The target was a rhodanese domain-containing protein from Flavobacteriaceae.

Target sequence: MKNYIVLSLLFVFVSCTSQEKKPIQVVQNVSVEEFNKMIAQKGTQLVDVRTPTEFKAGHLEKAKLINIFDKDFEEQSLKVLDKSKPVYVYCRSGGRSANAAEIYKKAGFTKVYNLVGGYGAWSAKKLKTIK

Starting minibinder sequence: PVSPRMFRSALEDLFDLVREAVQKGASREEARAEFRELLGEMPEETKARILSPEALFAAYFRRAREELRRARQ

Backbone model:
Amino acid sequence: MKNYIVLSLLFVFVSCTSQEKKPIQVVQNVSVEEFNKMIAQKGTQLVDVRTPTEFKAGHLEKAKLINIFDKDFEEQSLKVLDKSKPVYVYCRSGGRSANAAEIYKKAGFTKVYNLVGGYGAWSAKKLKTIK
Amino acid sequence: PVSPRMFRSALEDLFDLVREAVQKGASREEARAEFRELLGEMPEETKARILSPEALFAAYFRRAREELRRARQ
């Protein structure tokens, strides 16, 4: 009777621990509210990966424009970004910047934050933008 | 060649642009102009995979209009 209960608990423990242990992701998708708080810190590396036309129509304050459609996108990024620091990326709706984030991960960045819903979600919340 | 993920992302950007234009009350011609401008800024490999840009726009405009109607109900 008692031995079966102990064996049953051991099997449950092994199964649970193997499923709960996952590595921390280099790329993290964050909400507009979280993104806004994070980029408020001084020295934040904020990248708009949209086109120049989209950028001129409105962008986040202090964003660097690095167009993901440029053939040398990664080279441009590595000239101005520090891999040892977090980088915050956004695009129109989150798709292009998710791709940019994977490029940065492969390039050796260890903390990359992608804005969920992109510029569209940001502007819908009436947060500050510039032209 | 462009990766499937990059191509799906391009299609999503084109649809989101049309949806936003429709939500702001853009005419069909205004939405098409925005669609063509963004598409024109995309890589040649991406554009080459879009067999009929006009047919794609028409489908996206129709879907964006339908989504707006359902949201107002």

Every structure and outcome below reflects a computational prediction of the interface, and none was measured in a laboratory.

## Design 1: Asp13

Binder aspartate 13, in helix 1, was changed to glutamate. The aspartate had formed a hydrogen bond with target Ser93 and a salt bridge with target Arg96. Predicted binding was reduced, and the starting sequence remained the parent. Glu13 kept both interactions, packed against Arg96 and hydrogen-bonded to the backbone of target Gly95, but binder Met6 lost contact with target Asn99. The longer side chain may have fitted at the expense of packing further along the helix.

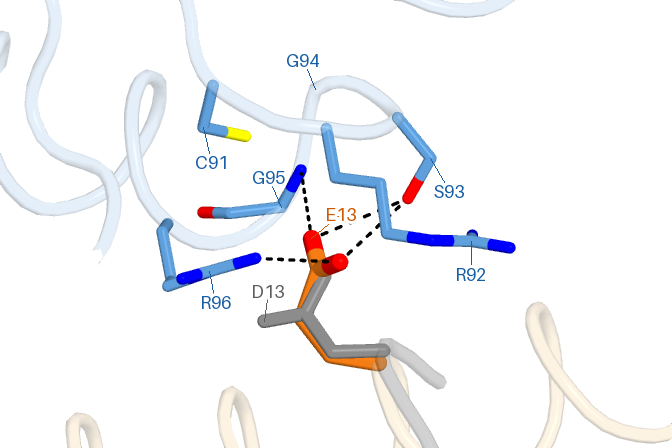
Aspartate 13 to glutamate, with the old side chain in gray, the new one in orange and target residues, including Ser93, Gly95 and Arg96, in blue. Here and below, any dashes link polar atoms that lie close in one sampled model; the text counts only contacts that most of the models share.

## Design 2: Glu41

In helix 2, binder glutamate 41 was changed to lysine. The glutamate had hydrogen-bonded to target Thr51 and Thr53 and rested against Thr51. The edit was predicted to impair binding severely and was discarded. The binder could no longer be placed reliably, possibly because a long, positive side chain cannot accept hydrogen bonds from the threonine hydroxyls and fits poorly beside them.

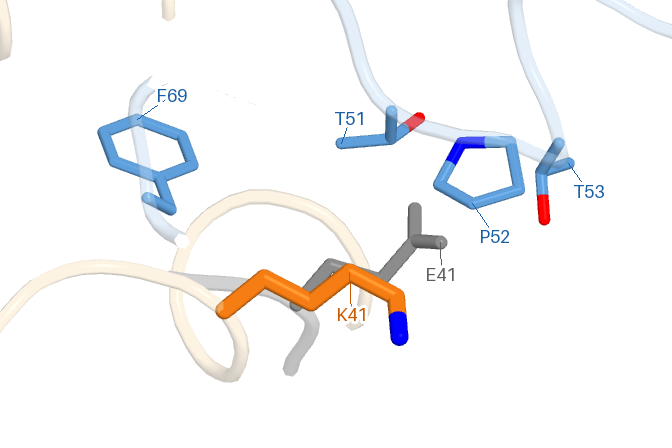
Glutamate 41 to lysine, with target Thr51, Pro52, Thr53 and Phe69.

## Design 3: Glu41

The same binder residue, the partner of target Thr51 and Thr53, was next changed from glutamate 41 to alanine. Predicted binding was essentially unchanged, and the parent was retained. Ala41 only grazed target Thr51 and Phe69. A small, neutral residue was thus tolerated in this background where lysine was not, although the contacts did not explain why losing the hydrogen bonds cost so little.

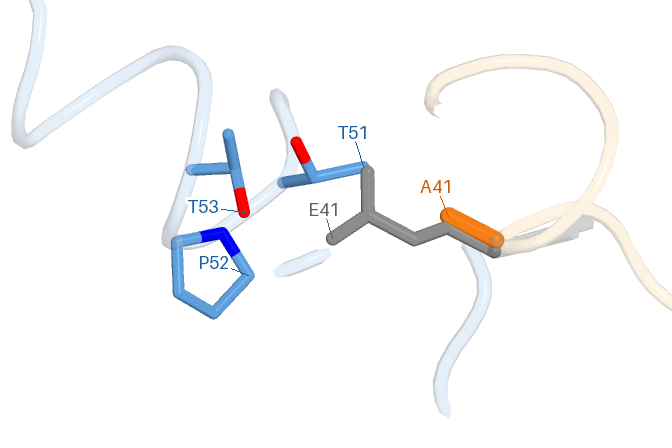
Glutamate 41 to alanine, with target Thr51, Pro52 and Thr53.

## Design 4: Ser9 and Glu34

Two binder edits were combined: serine 9 to alanine in helix 1 and glutamate 34 to lysine in helix 2. Ser9 had lightly brushed target Gly95, Arg96 and Asn99, while Glu34 had no lasting target contact. Predicted binding was improved, and this design became the parent.

Ala9 packed against target Gly95 and Arg96, whereas Lys34 remained without a steady partner. Binder Met6 gained contacts with target Ile68 and Phe69, and binder Glu41 added a hydrogen bond to the backbone of target Thr53. A small nonpolar side chain may have seated helix 1 more snugly, but neither edit was tested alone.

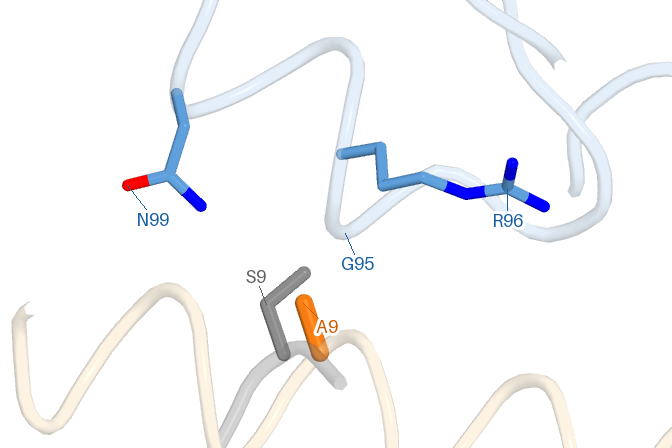
Serine 9 to alanine, with target Gly95, Arg96 and Asn99.

## Design 5: Glu37 and Glu41

Binder helix 2 received two edits, glutamate 37 to isoleucine and glutamate 41 to valine. Glu37 had leaned on target Thr53, and Glu41 had packed and hydrogen-bonded with target Thr51 and Thr53. The pair was expected to reduce affinity sharply and was not kept. No dependable binding arrangement emerged. These branched hydrocarbon side chains probably suited the polar threonine patch poorly, though their separate effects were unresolved.

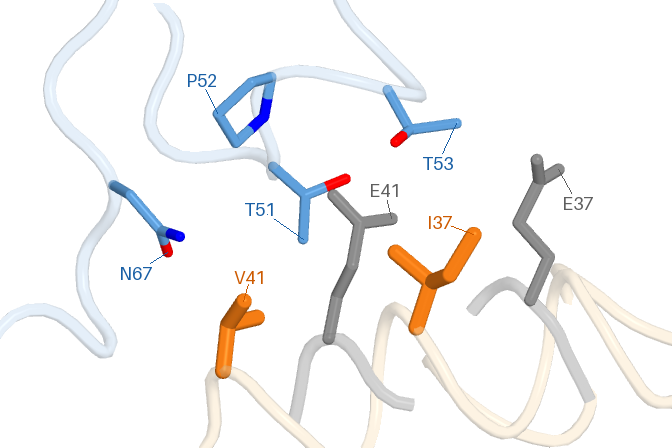
Glutamate 41 to valine and glutamate 37 to isoleucine, with target Thr51, Pro52, Thr53 and Asn67.

## Design 6: Glu37 and Glu41

The same binder positions, which together covered target Thr51 and Thr53, were changed from glutamate 37 to aspartate and glutamate 41 to glutamine. Predicted binding was greatly reduced, so the parent stood. The binder's position on the target became uncertain. Polarity alone appeared insufficient here: the shorter reach at 37, the lost charge at 41, or both may have mattered.

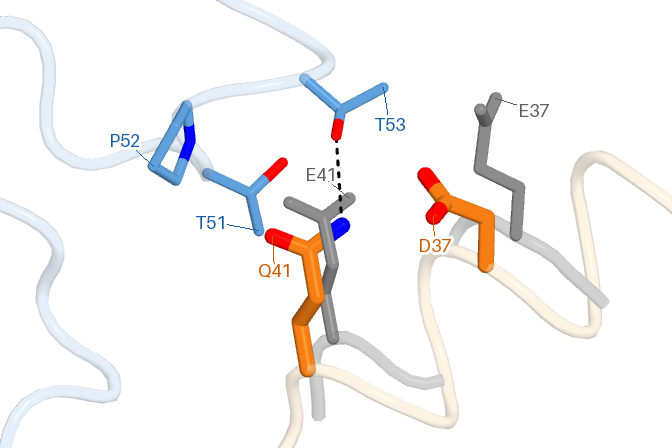
Glutamate 41 to glutamine and glutamate 37 to aspartate, with target Thr51, Pro52 and Thr53.

## Design 7: Asp16

Binder aspartate 16, which hydrogen-bonded to target Ser93 from helix 1, was changed to asparagine. The edit was predicted to impair binding and was dropped. Asn16 made only marginal contact with Ser93. The amide is similar in size but is a weaker hydrogen-bond acceptor, and it probably also gave up attraction to the neighboring target Arg92.

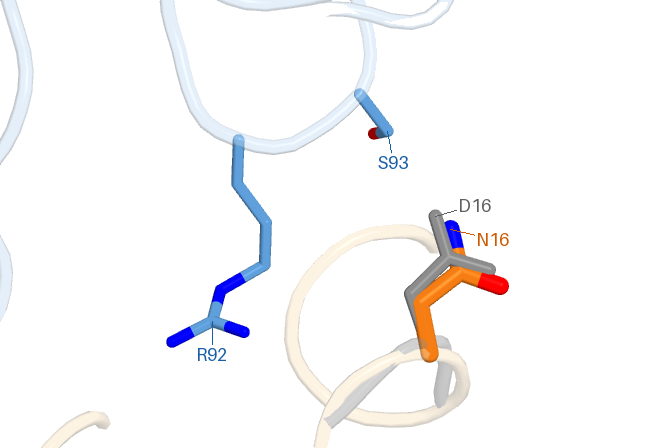
Aspartate 16 to asparagine, with target Arg92 and Ser93.

## Design 8: Ala9 and Glu41

This design changed binder alanine 9 to serine and glutamate 41 to alanine. Ala9 had sat against target Gly95 and Arg96, and Glu41 had held target Thr51 and Thr53. A large reduction in affinity was expected, and neither edit was carried forward.

Ser9 hydrogen-bonded to target Asn99 and the backbone of Gly95 and Arg96, and binder Asp13 gained packing against Arg96. However, Ala41 scarcely reached the target, and binder Met6 lost target Ile68, Phe69 and Asn99. The new polar contacts apparently did not make up for the losses on both helices.

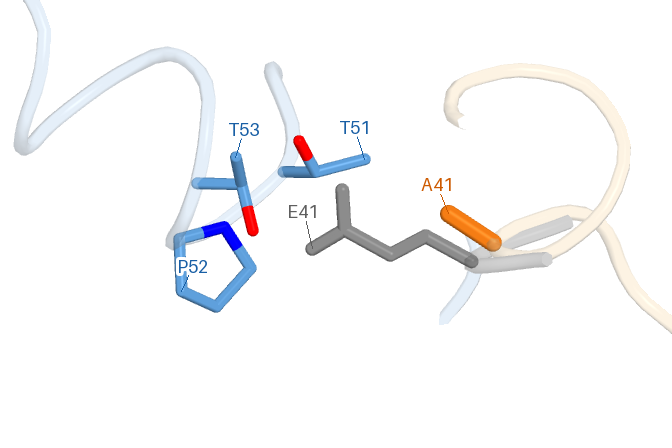
Glutamate 41 to alanine, shown beside target Thr51, Pro52 and Thr53.

## Design 9: Glu20

In helix 1, binder glutamate 20 was changed to lysine. The glutamate had formed a salt bridge with target Arg92. The edit was expected to enhance affinity, and the design became the new parent. Lys20 only skimmed target Gly120, while binder Asp16 exchanged its hydrogen bond to target Ser93 for a salt bridge with Arg92. The benefit may have been indirect, with the removal of a competing carboxylate freeing the arginine to pair with Asp16.

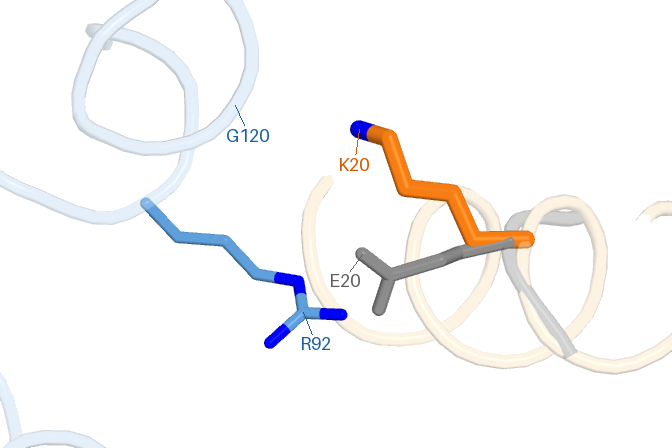
Glutamate 20 to lysine, with target Arg92 and Gly120.

## Design 10: Asp13

Binder aspartate 13 was changed to phenylalanine. In this parent, the aspartate lay against target Arg92, hydrogen-bonded to Ser93 and formed a salt bridge with Arg96. Predicted binding was strongly reduced, and the edit was rejected. The complex had no well-defined arrangement, probably because a bulky aromatic ring could neither replace the polar interactions nor fit the space they occupied.

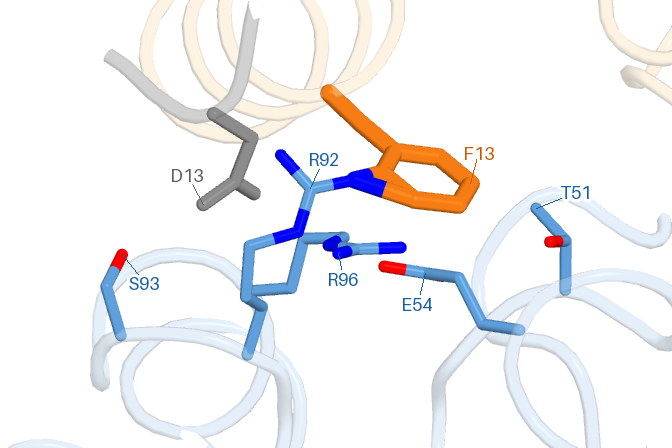
Aspartate 13 to phenylalanine, with target residues including Arg92, Ser93 and Arg96.

## Design 11: Leu38

Binder leucine 38, which packed against target Glu54 from helix 2, was changed to arginine. This was predicted to impair binding substantially, and the parent was kept. Arg38 maintained the packing and added a salt bridge to Glu54, but its charge lay close to target Arg92 and Arg96. The binder shifted: its Met6 lost target Phe69 and Asn99, and its Arg5 approached the similarly charged target Lys106. Repulsion likely outweighed the new salt bridge.

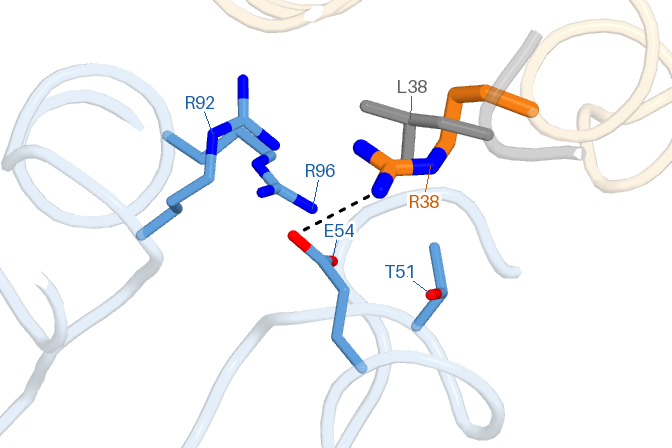
Leucine 38 to arginine, with target Thr51, Glu54, Arg92 and Arg96.

## Design 12: Leu38

The binder's contact with target Glu54 was next altered by changing leucine 38 to isoleucine. Expected affinity fell steeply, and the edit was not adopted. The prediction gave no trustworthy placement for the binder. Because the two residues match in size and are both hydrophobic, branching nearer the backbone may have disturbed the fit or the helix.

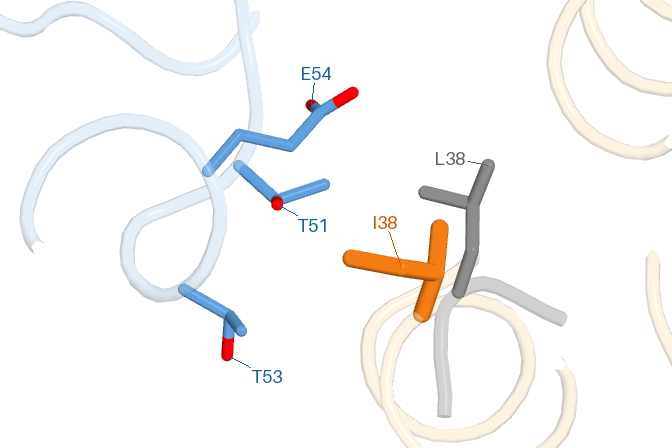
Leucine 38 to isoleucine, with target Thr51, Thr53 and Glu54.

## Design 13: Glu41

Binder glutamate 41 was changed to valine, this time alone. Its hydrogen bonds had reached target Thr51 and both the side chain and backbone of Thr53. Predicted binding was greatly reduced, leaving the parent in place. No reliable complex was obtained. The lost bonds probably contributed, but since alanine had been tolerated in the starting sequence, valine's branched shape or the changed background may also have mattered.

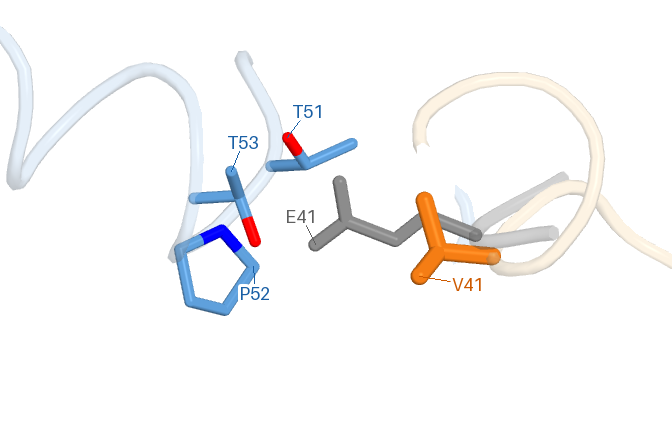
Glutamate 41 to valine, laid onto the parent's pose, with target Thr51, Pro52 and Thr53.

## Design 14: Ala10

Binder alanine 10, a helix 1 residue with no persistent target contact, was changed to methionine. The edit was predicted to improve binding and was carried into the parent. Met10 packed against target Phe69, while binder Met6 gave up its contact with that ring. The long, flexible, nonpolar side chain may have covered the aromatic surface better from position 10 than from position 6.

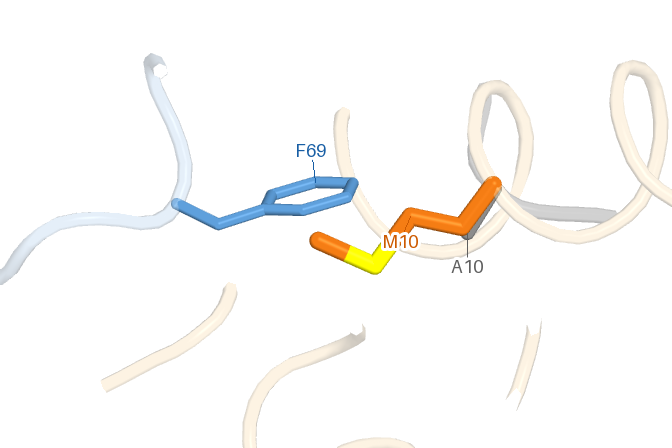
Alanine 10 to methionine, with target Phe69.

## Design 15: Leu38

Binder leucine 38, still resting on target Glu54, was changed to methionine. The edit was expected to reduce affinity and was set aside. Met38 made only glancing contacts with target Glu54, Arg92 and Arg96. Taken with the isoleucine result, this suggested that the site favored leucine's particular shape over hydrophobicity in general.

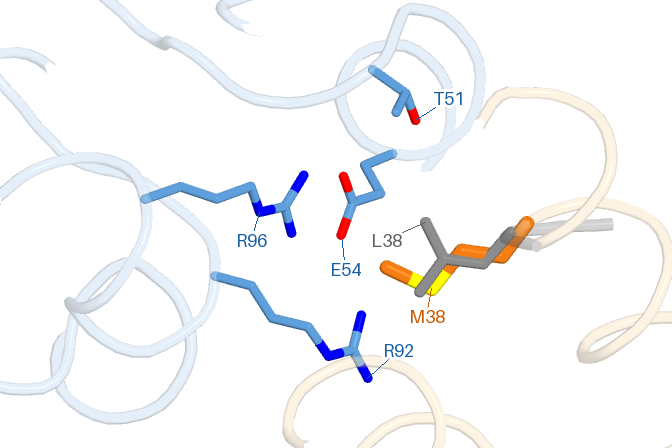
Leucine 38 to methionine, with target Thr51, Glu54, Arg92 and Arg96.

## Design 16: Leu17

In helix 1, binder leucine 17 was changed to glycine. The leucine had lain against target Arg92. Predicted binding was sharply reduced, and the parent was retained. Gly17 hardly contacted Arg92, and binder Lys34 now sat near that like charge. Binder Glu37 and Leu38 also lost their packing against target Thr53 and Glu54, respectively. Glycine probably left a gap and loosened the helix, with effects reaching helix 2.

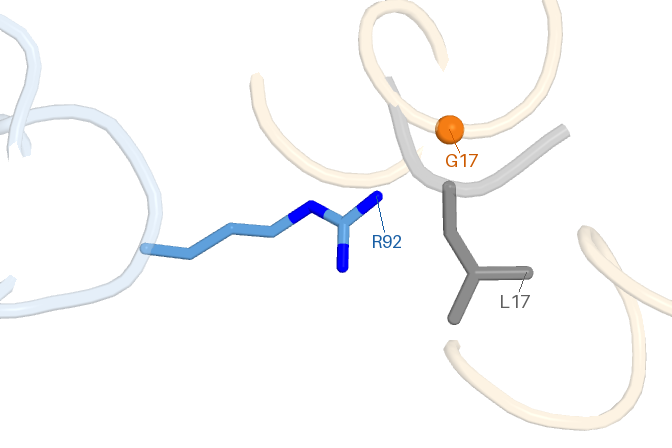
Leucine 17 to glycine, with target Arg92.

## Design 17: Ala9 and Glu41

The binder edits alanine 9 to serine and glutamate 41 to alanine were repeated in the parent now carrying Lys20 and Met10. Ala9 had contacted target Gly95, and Glu41 had bonded to target Thr51 and Thr53. The combination was predicted to impair binding heavily and was discarded.

Ser9 preserved the Gly95 contact, but Ala41 only brushed target Thr51 and Phe69. Binder Glu37 gained a hydrogen bond to Thr53, while binder Leu38 lost target Glu54. This pattern pointed toward weaker anchoring of helix 2, although a contribution from serine could not be excluded.

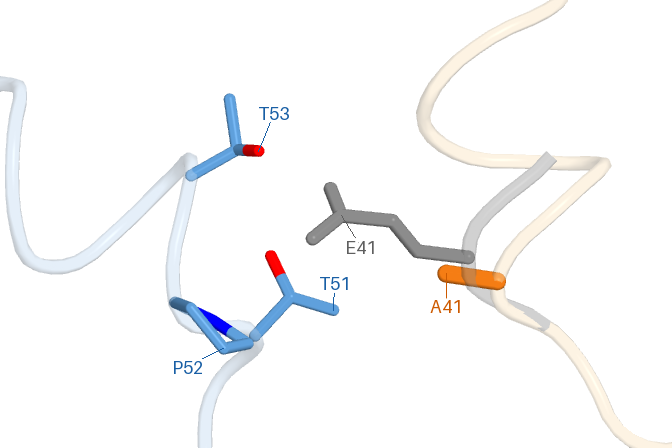
Glutamate 41 to alanine, alongside target Thr51, Pro52 and Thr53.

## Design 18: Ala9 and Met10

Adjacent binder residues were edited, alanine 9 to lysine and methionine 10 to histidine. They had packed against target Gly95 and Phe69, respectively. Predicted binding was far weaker, and neither edit was kept. The binder's placement was unresolved. Lysine may have been too large and too positive beside target Gly95 and Arg96, and histidine too polar for Phe69, but the effects could not be separated.

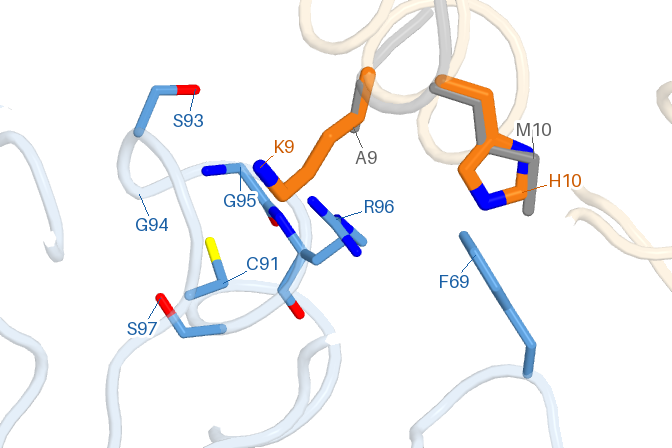
Alanine 9 to lysine and methionine 10 to histidine, laid onto the parent's pose, with target residues including Phe69, Gly95 and Arg96.

## Design 19: Leu17

Binder leucine 17, a packing partner of target Arg92, was changed to histidine. The edit was expected to reduce affinity greatly and was rejected. No convincing bound arrangement was found. Together with the glycine result, this suggested a need for aliphatic bulk against the arginine side chain, which a flat, polar ring supplied poorly.

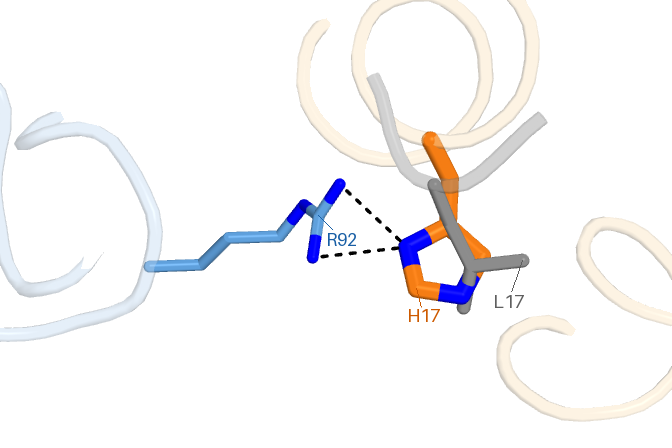
Leucine 17 to histidine, with target Arg92.

## Overall outcome and target preferences

Design 14 was the best overall, with a confidently modelled interface and greatly improved predicted binding relative to the start. It carried serine 9 to alanine, alanine 10 to methionine, glutamate 20 to lysine and glutamate 34 to lysine.

Final minibinder sequence: PVSPRMFRAMLEDLFDLVRKAVQKGASREEARAKFRELLGEMPEETKARILSPEALFAAYFRRAREELRRARQ

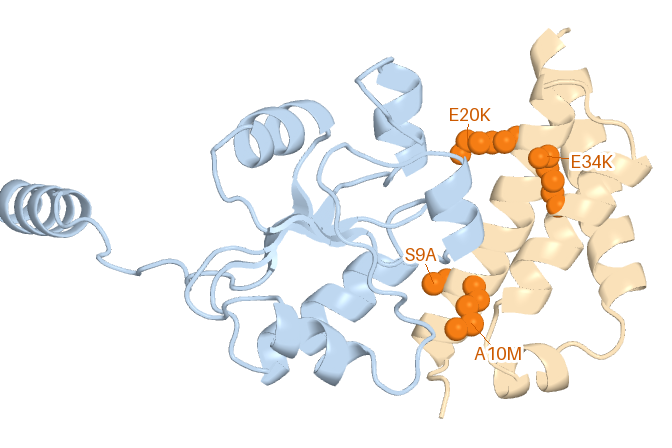
The final complex, with the target in pale blue, the binder in pale orange and side chains that differ from the start as orange spheres.

On binder helix 1, the predictions favored short acidic side chains facing the target's Arg92, Ser93 and Arg96. Binder Asp13 engaged all three, while Asp16 paired with target Arg92 and Leu17 packed against it. Lysine was preferred to a further acid at binder position 20. Nonpolar contacts lay alongside, with the small binder Ala9 against target Gly95 and binder Met10 against target Phe69. Binder Met42 and Pro43 also covered that ring, and binder Arg5 and Met6 packed around target Asn99, although these four positions were never varied.

On helix 2, the predictions favored leucine at 38 against target Glu54 and glutamates at 37 and 41 on the target's Thr51 and Thr53 patch, though alanine at 41 was tolerated in the starting background. They argued against positive charge or branching near the backbone at binder positions 38 and 41, methionine at 38, larger residues at 13, loss of charge at 16, and loss of aliphatic bulk at 17.